Biochemist: Which surface does this helical minibinder cover on its target, an Ig-like C2-type domain of human Brother of CDO?

Target: PQVTVQPASTVQKPGGTVILGCVVEPPRMNVTWRLNGKELNGSDDALGVLITHGTLVITALNNHTVGRYQCVARMPAGAVASVPATVT

Starting binder: SARVARIIARETRRAARAGDVRRFAHNLQILYYLVYHALNHDSPSDEAEEKHRRMFRAIGEANARNDLDELVRLLRLVEVELERALRKLAQ

Folding the sequences together gives this model.
């Protein structure tokens, strides 16, 4: 497995939308996200974080959603983590 | 996931209007990835996988050349597939 499109570090205004992509091969792998080293448990409407098919969207950036993001792609043979992306 | 696709499409079009080639290309690749997943949910053919790689490559090359016109052309192609994907997701 490999990450073919890495999440990109982003500077955004408070309340702005941030899109973090994580494109992997093969494209149907189990992809999860970490924020500051802690794994996110899927989408979180209260925080305004949406996750689908390895893509993470911050709908309105705030103090709780800034930080270092990594996606992790998992297969039975092992896991691959993306380059970290800083969101400020 | 239809909501996420609509958000990304909106942000892709915003980047295009702003002339922000790098963000345009990045968002477009992510949008196409979601469309690909929606349309090839079961077992993508070798042809579908090659089309996927060709689209990713085309977007990347247009970005490298700072070719906004090509990115707009590629966006139009992706938007056709996006409408098909959205109908499939609405089922």
């Amino acid at each position: 497995p490999q990450v073919t499109v890495q999440p990109a570090s982003t500077v955004q205004k408070p309340g702005g939308t941030v899109i973090l992509g994580c494109v992997v091969e093969p494209p149907r792998m189990n992809v999860t996200w970490r924020l500051n080293g802690k794994e996110l448990n899927g989408s979180d409407d209260a925080l305004g974080v949406l996750i689908t098919h390895g893509t993470l969207v911050i709908t309105a950036l705030n103090n709780h959603t800034v930080g270092r993001y990594q996606c992790v792609a998992r297969m039975p043979a092992g896991a691959v983590a993306s380059v970290p992306a800083t969101v400020t | 996931s239809a909501r996420v696709a609509r958000i990304i499409a909106r942000e892709t079009r915003r980047a295009a209007r702003a002339g922000d080639v790098r963000r345009f290309a990045h968002n477009l690749q992510i949008l196409y990835y979601l469309v690909y997943h929606a349309l090839n949910h079961d077992s993508p053919s070798d042809e579908a996988e090659e089309k996927h790689r060709r689209m990713f490559r085309a977007i990347g090359e247009a970005n490298a050349r700072n070719d906004l016109d090509e990115l707009v052309r590629l966006l139009r192609l992706v938007e056709v597939e996006l409408e098909r994907a959205l109908r499939k997701l609405a089922q």

Structural biologist: It covers strands bearing target Ile19, Val23, Leu50 and Thr55, and reaches loops at target Arg28 and His53. All structures and binding effects here are computed, not measured. Residues belong to the binder unless labelled as the target's.

Biochemist: Would you expect glutamate 11 to histidine, with arginine 53 to leucine, to destabilise the complex?

Structural biologist: No, predicted stability stays about the same. His11 touches target Thr17 and Ile19 as glutamate does, while Leu53 rests against target Glu25, which arginine only grazes. The starting design remains the incumbent.

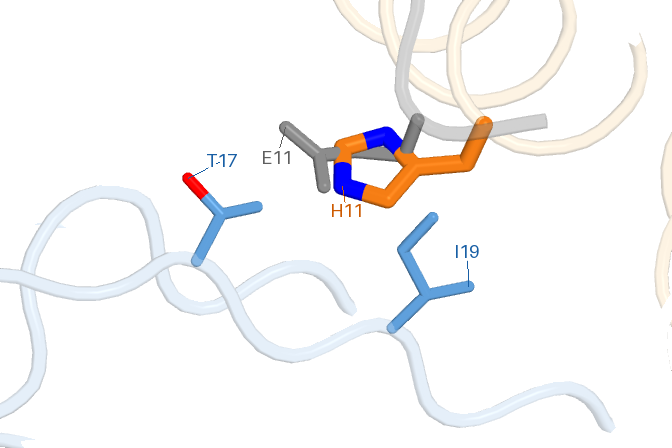
Glutamate 11 to histidine beside target Thr17 and Ile19, with the old side chain gray, the new orange and target residues blue. Throughout, dashed lines are the polar contacts of just the one model drawn; the description keeps to bonds found in a majority of the models.

Biochemist: Do isoleucine 8 to glutamate and tyrosine 33 to asparagine bring a gain in affinity?

Structural biologist: Yes, predicted affinity improves greatly, and both swaps carry forward. On helix 2, Asn33 keeps target Val23 and replaces tyrosine's packing against target His53 with a hydrogen bond to its backbone. Glu8 keeps target Ile19 but loses target Val57, which Val4 picks up as the pose shifts. The smaller residue at 33 may let the binder settle better, though neither swap is tested alone.

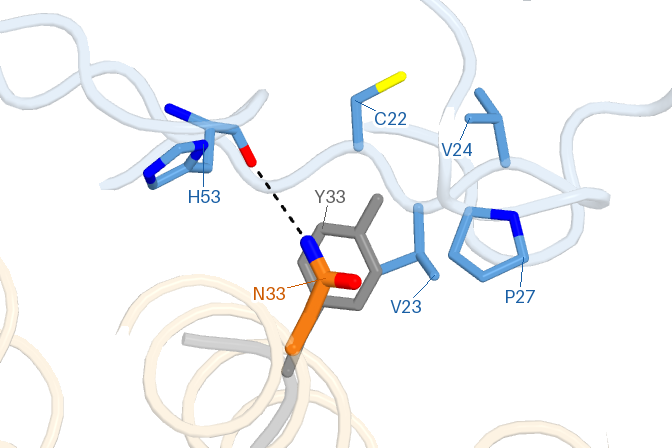
Tyrosine 33 to asparagine, with target Val23 and His53.

Biochemist: In what direction, if any, would asparagine 33 to tryptophan and phenylalanine 56 to tryptophan move binding?

Structural biologist: Downward, in the prediction. The pose is different: position 33 leaves target Val23 and His53 for the patch around target Leu50, and position 56 moves from target Val5 toward target Ile19. The bulky rings may not fit the incumbent's arrangement.

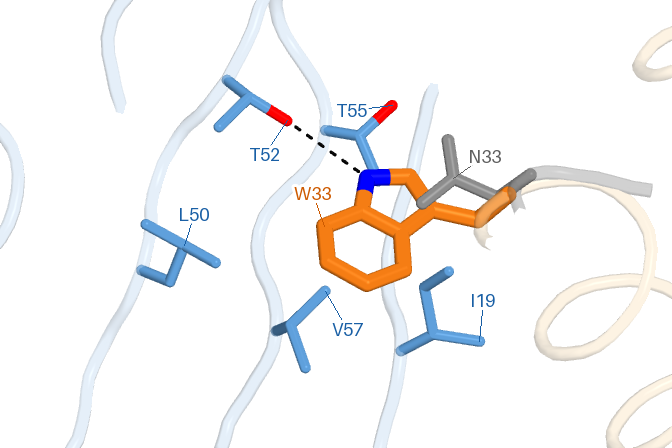
Asparagine 33 to tryptophan near target Ile19, Leu50 and Thr52, with the old binder laid onto the new pose.

Biochemist: Does the design with asparagine 27 to leucine and phenylalanine 56 to isoleucine show enhanced affinity over the incumbent?

Structural biologist: Yes, modelled affinity is enhanced, making this the incumbent. Asn27 has no steady partner, whereas Leu27 meets target Ile19, plausibly burying hydrophobic surface. On helix 3, Ile56 keeps target Val23 but gives up target Val5.

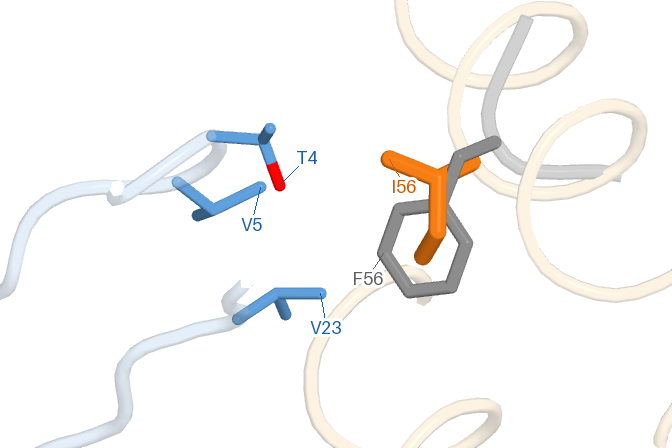
Phenylalanine 56 to isoleucine, with target Val5 and Val23.

Biochemist: With glutamate 8 to arginine and glutamate 49 to histidine, does the binder hold on more tightly?

Structural biologist: Seemingly not; its predicted grip loosens sharply. His49, on helix 3, hydrogen-bonds to target Glu25 but forfeits glutamate's salt bridge to target Arg28. Arg8 loses target Thr55, and other helix 1 contacts fall away. Either swap could be responsible.

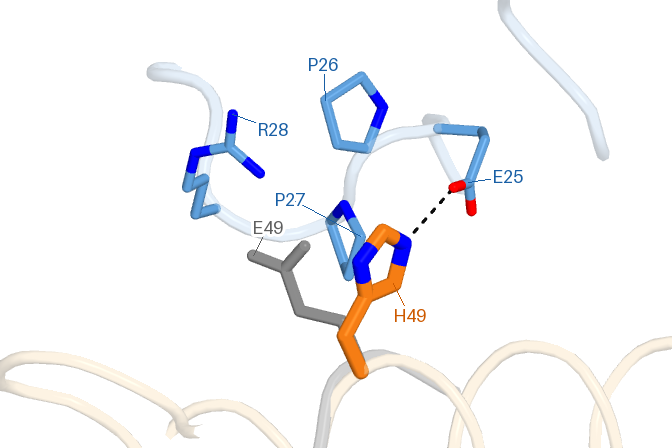
Glutamate 49 to histidine, with target Glu25, Pro27 and Arg28.

Biochemist: Would arginine 3 to methionine and arginine 10 to threonine destabilise the complex?

Structural biologist: No, computed stability is similar. Met3 lies against target Leu50 as arginine does, and Thr10 gives up only a glancing touch on target Thr17, so neither charge seems essential.

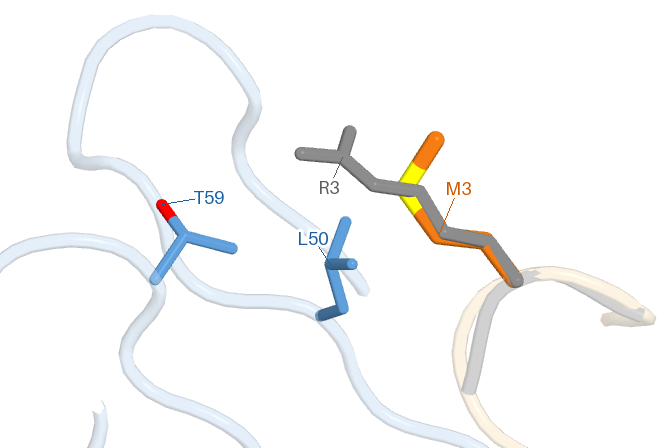
Arginine 3 to methionine, with target Leu50 and Thr59.

Biochemist: Are glutamate 11 to methionine and histidine 52 to tyrosine a gain-of-affinity pair?

Structural biologist: No, they reduce predicted affinity. Met11 retains target Ile19, and Tyr52 adds target Val23 to histidine's contact with target Pro27. Elsewhere, Glu8 loses target Thr55 and Tyr36 loses target Pro27. These mixed changes offer no clear explanation.

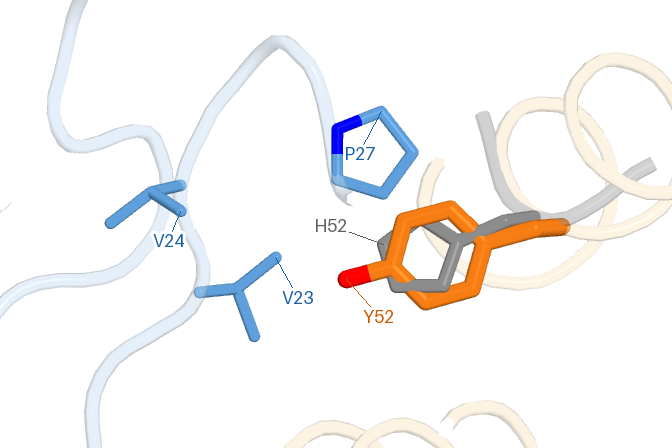
Histidine 52 to tyrosine, with target Val23 and Pro27.

Biochemist: Which way, if any, would isoleucine 30 to histidine and glutamate 49 to aspartate move binding?

Structural biologist: Predicted binding goes down. Asp49 preserves the salt bridge to target Arg28, which also gains partners. Ile30 sits against target Gly21 and Thr55, but His30 keeps only the glycine, suggesting that a polar ring suits this spot poorly.

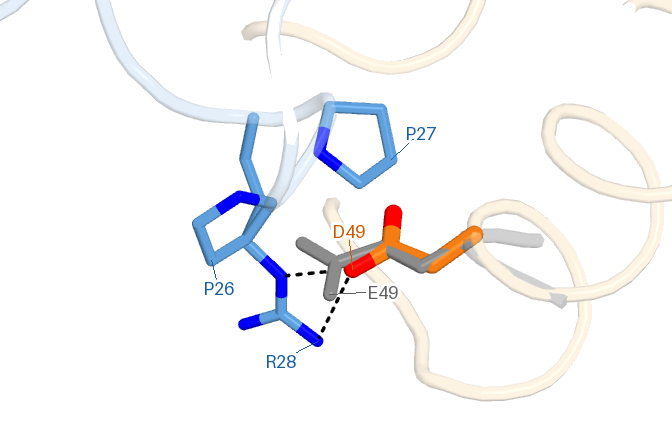
Glutamate 49 to aspartate, with target Pro27 and Arg28.

Biochemist: Does serine 1 to alanine, with arginine 3 to methionine, enhance affinity over the incumbent?

Structural biologist: No, computed affinity is diminished. Position 1 loses its backbone hydrogen bond with target Thr52, while Met3 keeps target Leu50. Since Met3 is tolerated in an earlier design, suspicion falls on alanine.

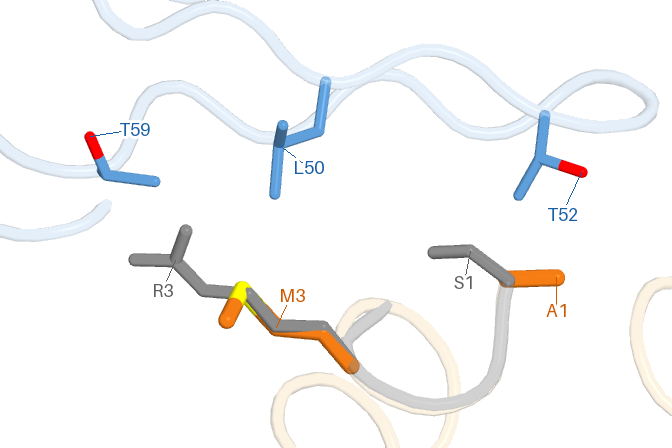
Serine 1 to alanine and arginine 3 to methionine, with target Leu50 and Thr52.

Biochemist: Does the design with glutamate 11 to phenylalanine and isoleucine 30 to tyrosine hold on more tightly?

Structural biologist: Seemingly not; its expected grip is far looser. It cannot be placed reliably, so its contacts are unknown. In the incumbent, Glu11 touches target Ile19 and Ile30 lies over target Gly21. Glycine allows a close approach, which a large ring might obstruct.

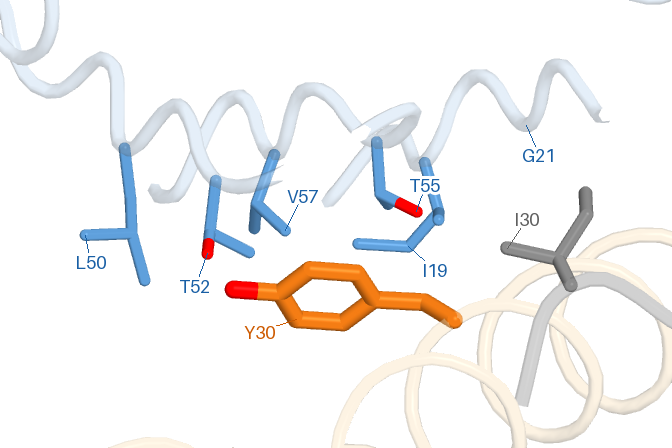
Isoleucine 30 to tyrosine, with target Ile19, Gly21 and Thr55.

Biochemist: Would you expect glutamate 8 to valine and leucine 34 to aspartate to destabilise the complex?

Structural biologist: No, the complex is predicted to be stabilised, and this becomes the incumbent. Val8 loses target Thr55 but offers target Ile19 a nonpolar neighbour. Asp34 trades leucine's contact with target Thr52 for a hydrogen bond to target Thr55. Either change could help.

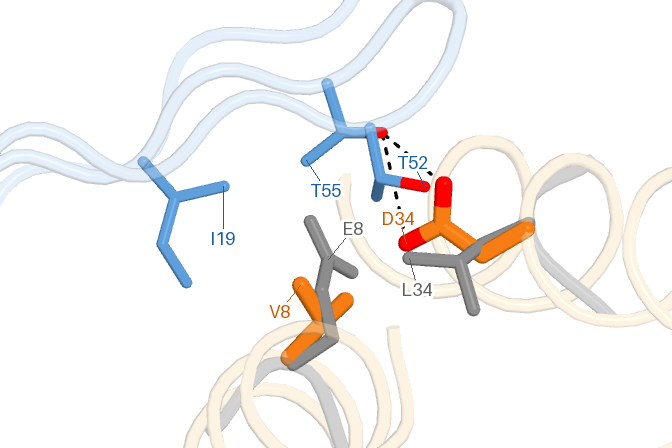
Glutamate 8 to valine and leucine 34 to aspartate, with target Ile19, Thr52 and Thr55.

Biochemist: Do arginine 10 to lysine and glutamate 49 to aspartate gain affinity?

Structural biologist: No, predicted affinity is essentially unchanged. Lys10 loses a marginal contact with target Thr17, and the shorter Asp49 still pairs with target Arg28. That tolerance points to His30 as the liability in the earlier Asp49 design.

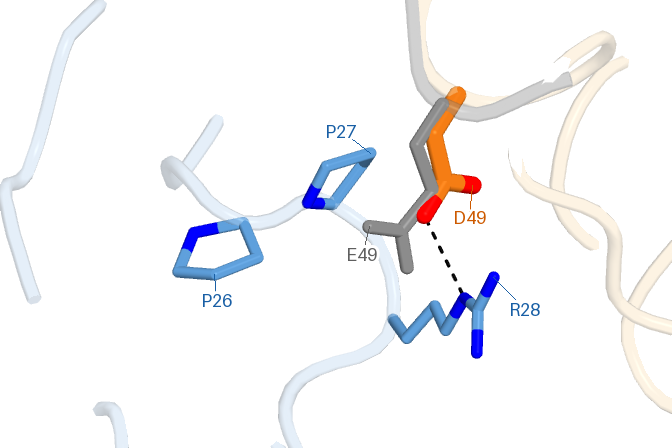
Glutamate 49 to aspartate, with target Pro26, Pro27 and Arg28.

Biochemist: Where, if anywhere, would serine 1 to phenylalanine and glutamate 49 to glutamine take binding?

Structural biologist: Steeply downward, by prediction. Phe1 loses the backbone hydrogen bond with target Thr52. Gln49, glutamate's size but neutral, keeps target Pro27 and loses the salt bridge to target Arg28. Both losses may contribute.

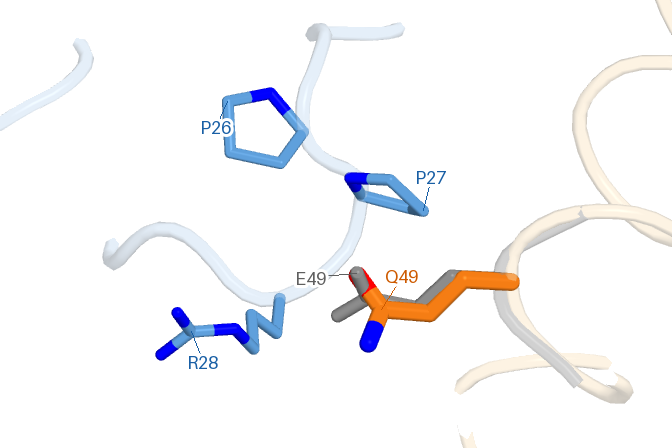
Glutamate 49 to glutamine, with target Pro27 and Arg28.

Biochemist: Is affinity enhanced by serine 1 to aspartate and arginine 3 to lysine?

Structural biologist: No, modelled affinity is comparable. Asp1 preserves the backbone hydrogen bond with target Thr52, and Lys3 still leans on target Leu50, presumably through its hydrocarbon stem.

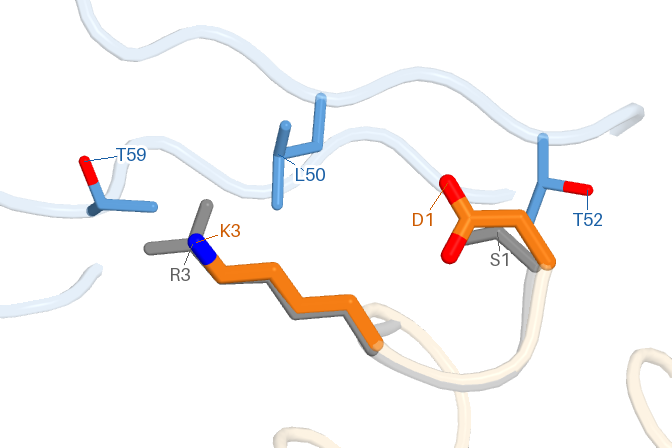
Serine 1 to aspartate and arginine 3 to lysine, with target Leu50 and Thr52.

Biochemist: Do histidine 26 to arginine and aspartate 34 to valine tighten the binder's hold?

Structural biologist: Seemingly not; its predicted grip stays similar. Arg26 meets target Ala8 as histidine does. Val34 touches target Thr55 without aspartate's hydrogen bond, while Asn33 bonds to the backbone of target His53, perhaps compensating.

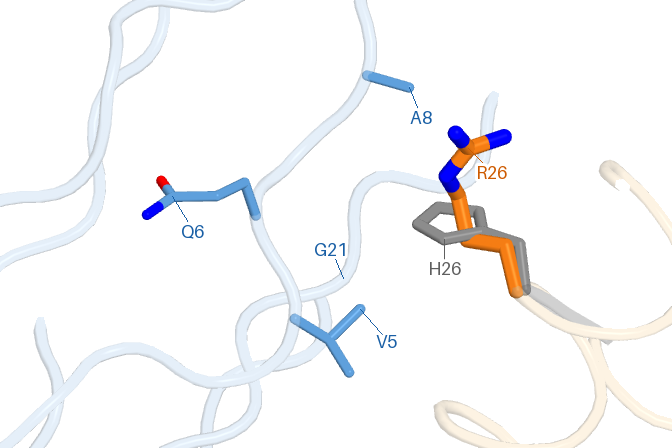
Histidine 26 to arginine, with target Gln6 and Ala8.

Biochemist: Would aspartate 34 to valine, with histidine 41 to isoleucine, destabilise the complex?

Structural biologist: No, expected stability is about the same. Val34 again drops the hydrogen bond but contacts target Thr52 and Thr55. Loop position 41, previously without a steady partner, reaches target His53, for no net benefit.

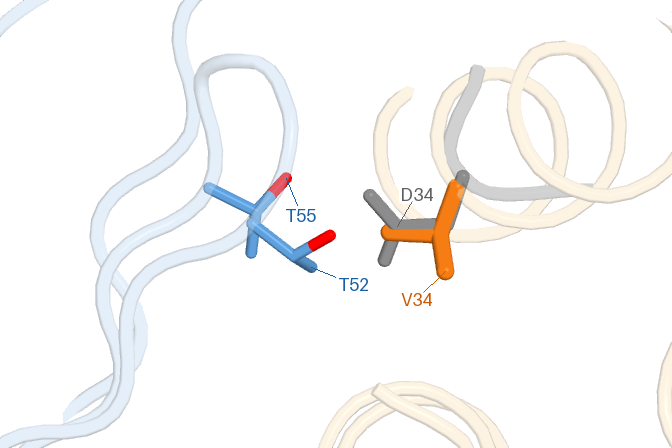
Aspartate 34 to valine, with target Thr52 and Thr55.

Biochemist: Are leucine 27 to lysine and glutamate 49 to tryptophan gain-of-affinity swaps?

Structural biologist: No, together they reduce predicted affinity. Lys27 only brushes leucine's partner, target Ile19. Trp49 spreads over target Glu25, Pro26 and Pro27 and hydrogen-bonds to that glutamate, but this apparently cannot offset the lost salt bridge and hydrophobic contact.

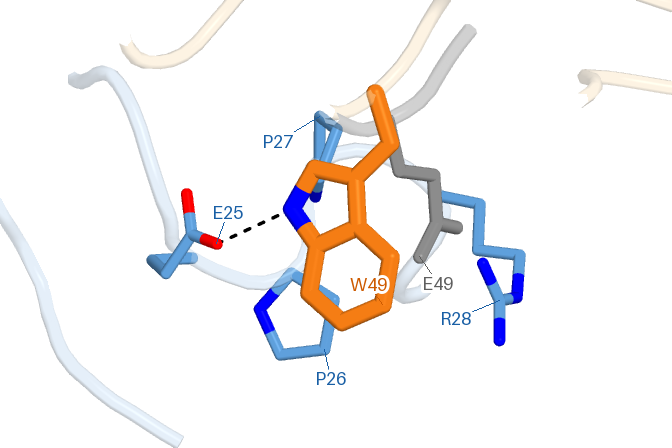
Glutamate 49 to tryptophan, with target Glu25, Pro26, Pro27 and Arg28.

Biochemist: Which design comes out best overall?

Structural biologist: The one carrying Val8, Leu27, Asn33, Asp34 and Ile56. It has a confidently modelled interface and is predicted to bind far better than the start.

Its sequence: SARVARIVARETRRAARAGDVRRFAHLLQILYNDVYHALNHDSPSDEAEEKHRRMIRAIGEANARNDLDELVRLLRLVEVELERALRKLAQ

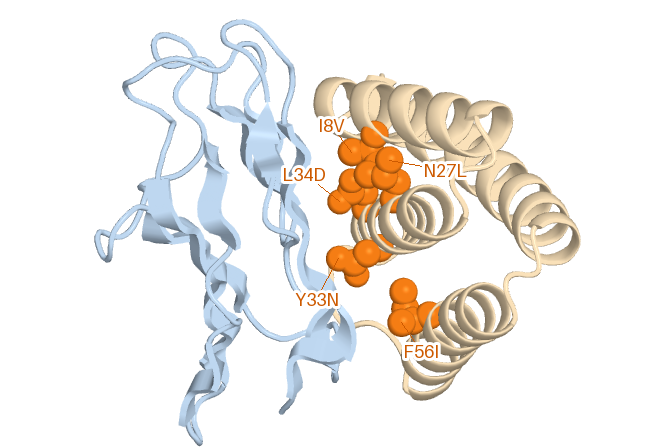
The whole complex, target pale blue and binder pale orange, with side chains that differ from the start as orange spheres.

Biochemist: What does this target want from a binder?

Structural biologist: The swaps come in pairs, so individual roles are inferred. The predictions favor aliphatic side chains over the strands: Val4 against target Leu50; Ile7, Val8 and Leu27 around target Ile19; Ile30 over target Gly21; and Ile56 against target Val23. Around these, they favor a compact asparagine at 33, serine or aspartate at 1 beside target Thr52, and either acidic residue at 49 facing target Arg28. Position 34 accepts aspartate or valine, and positions 3 and 10 tolerate some variety. They argue against rings at 30, bulky aromatics at 33 and 56, lysine at 27, and removing the negative charge at 49.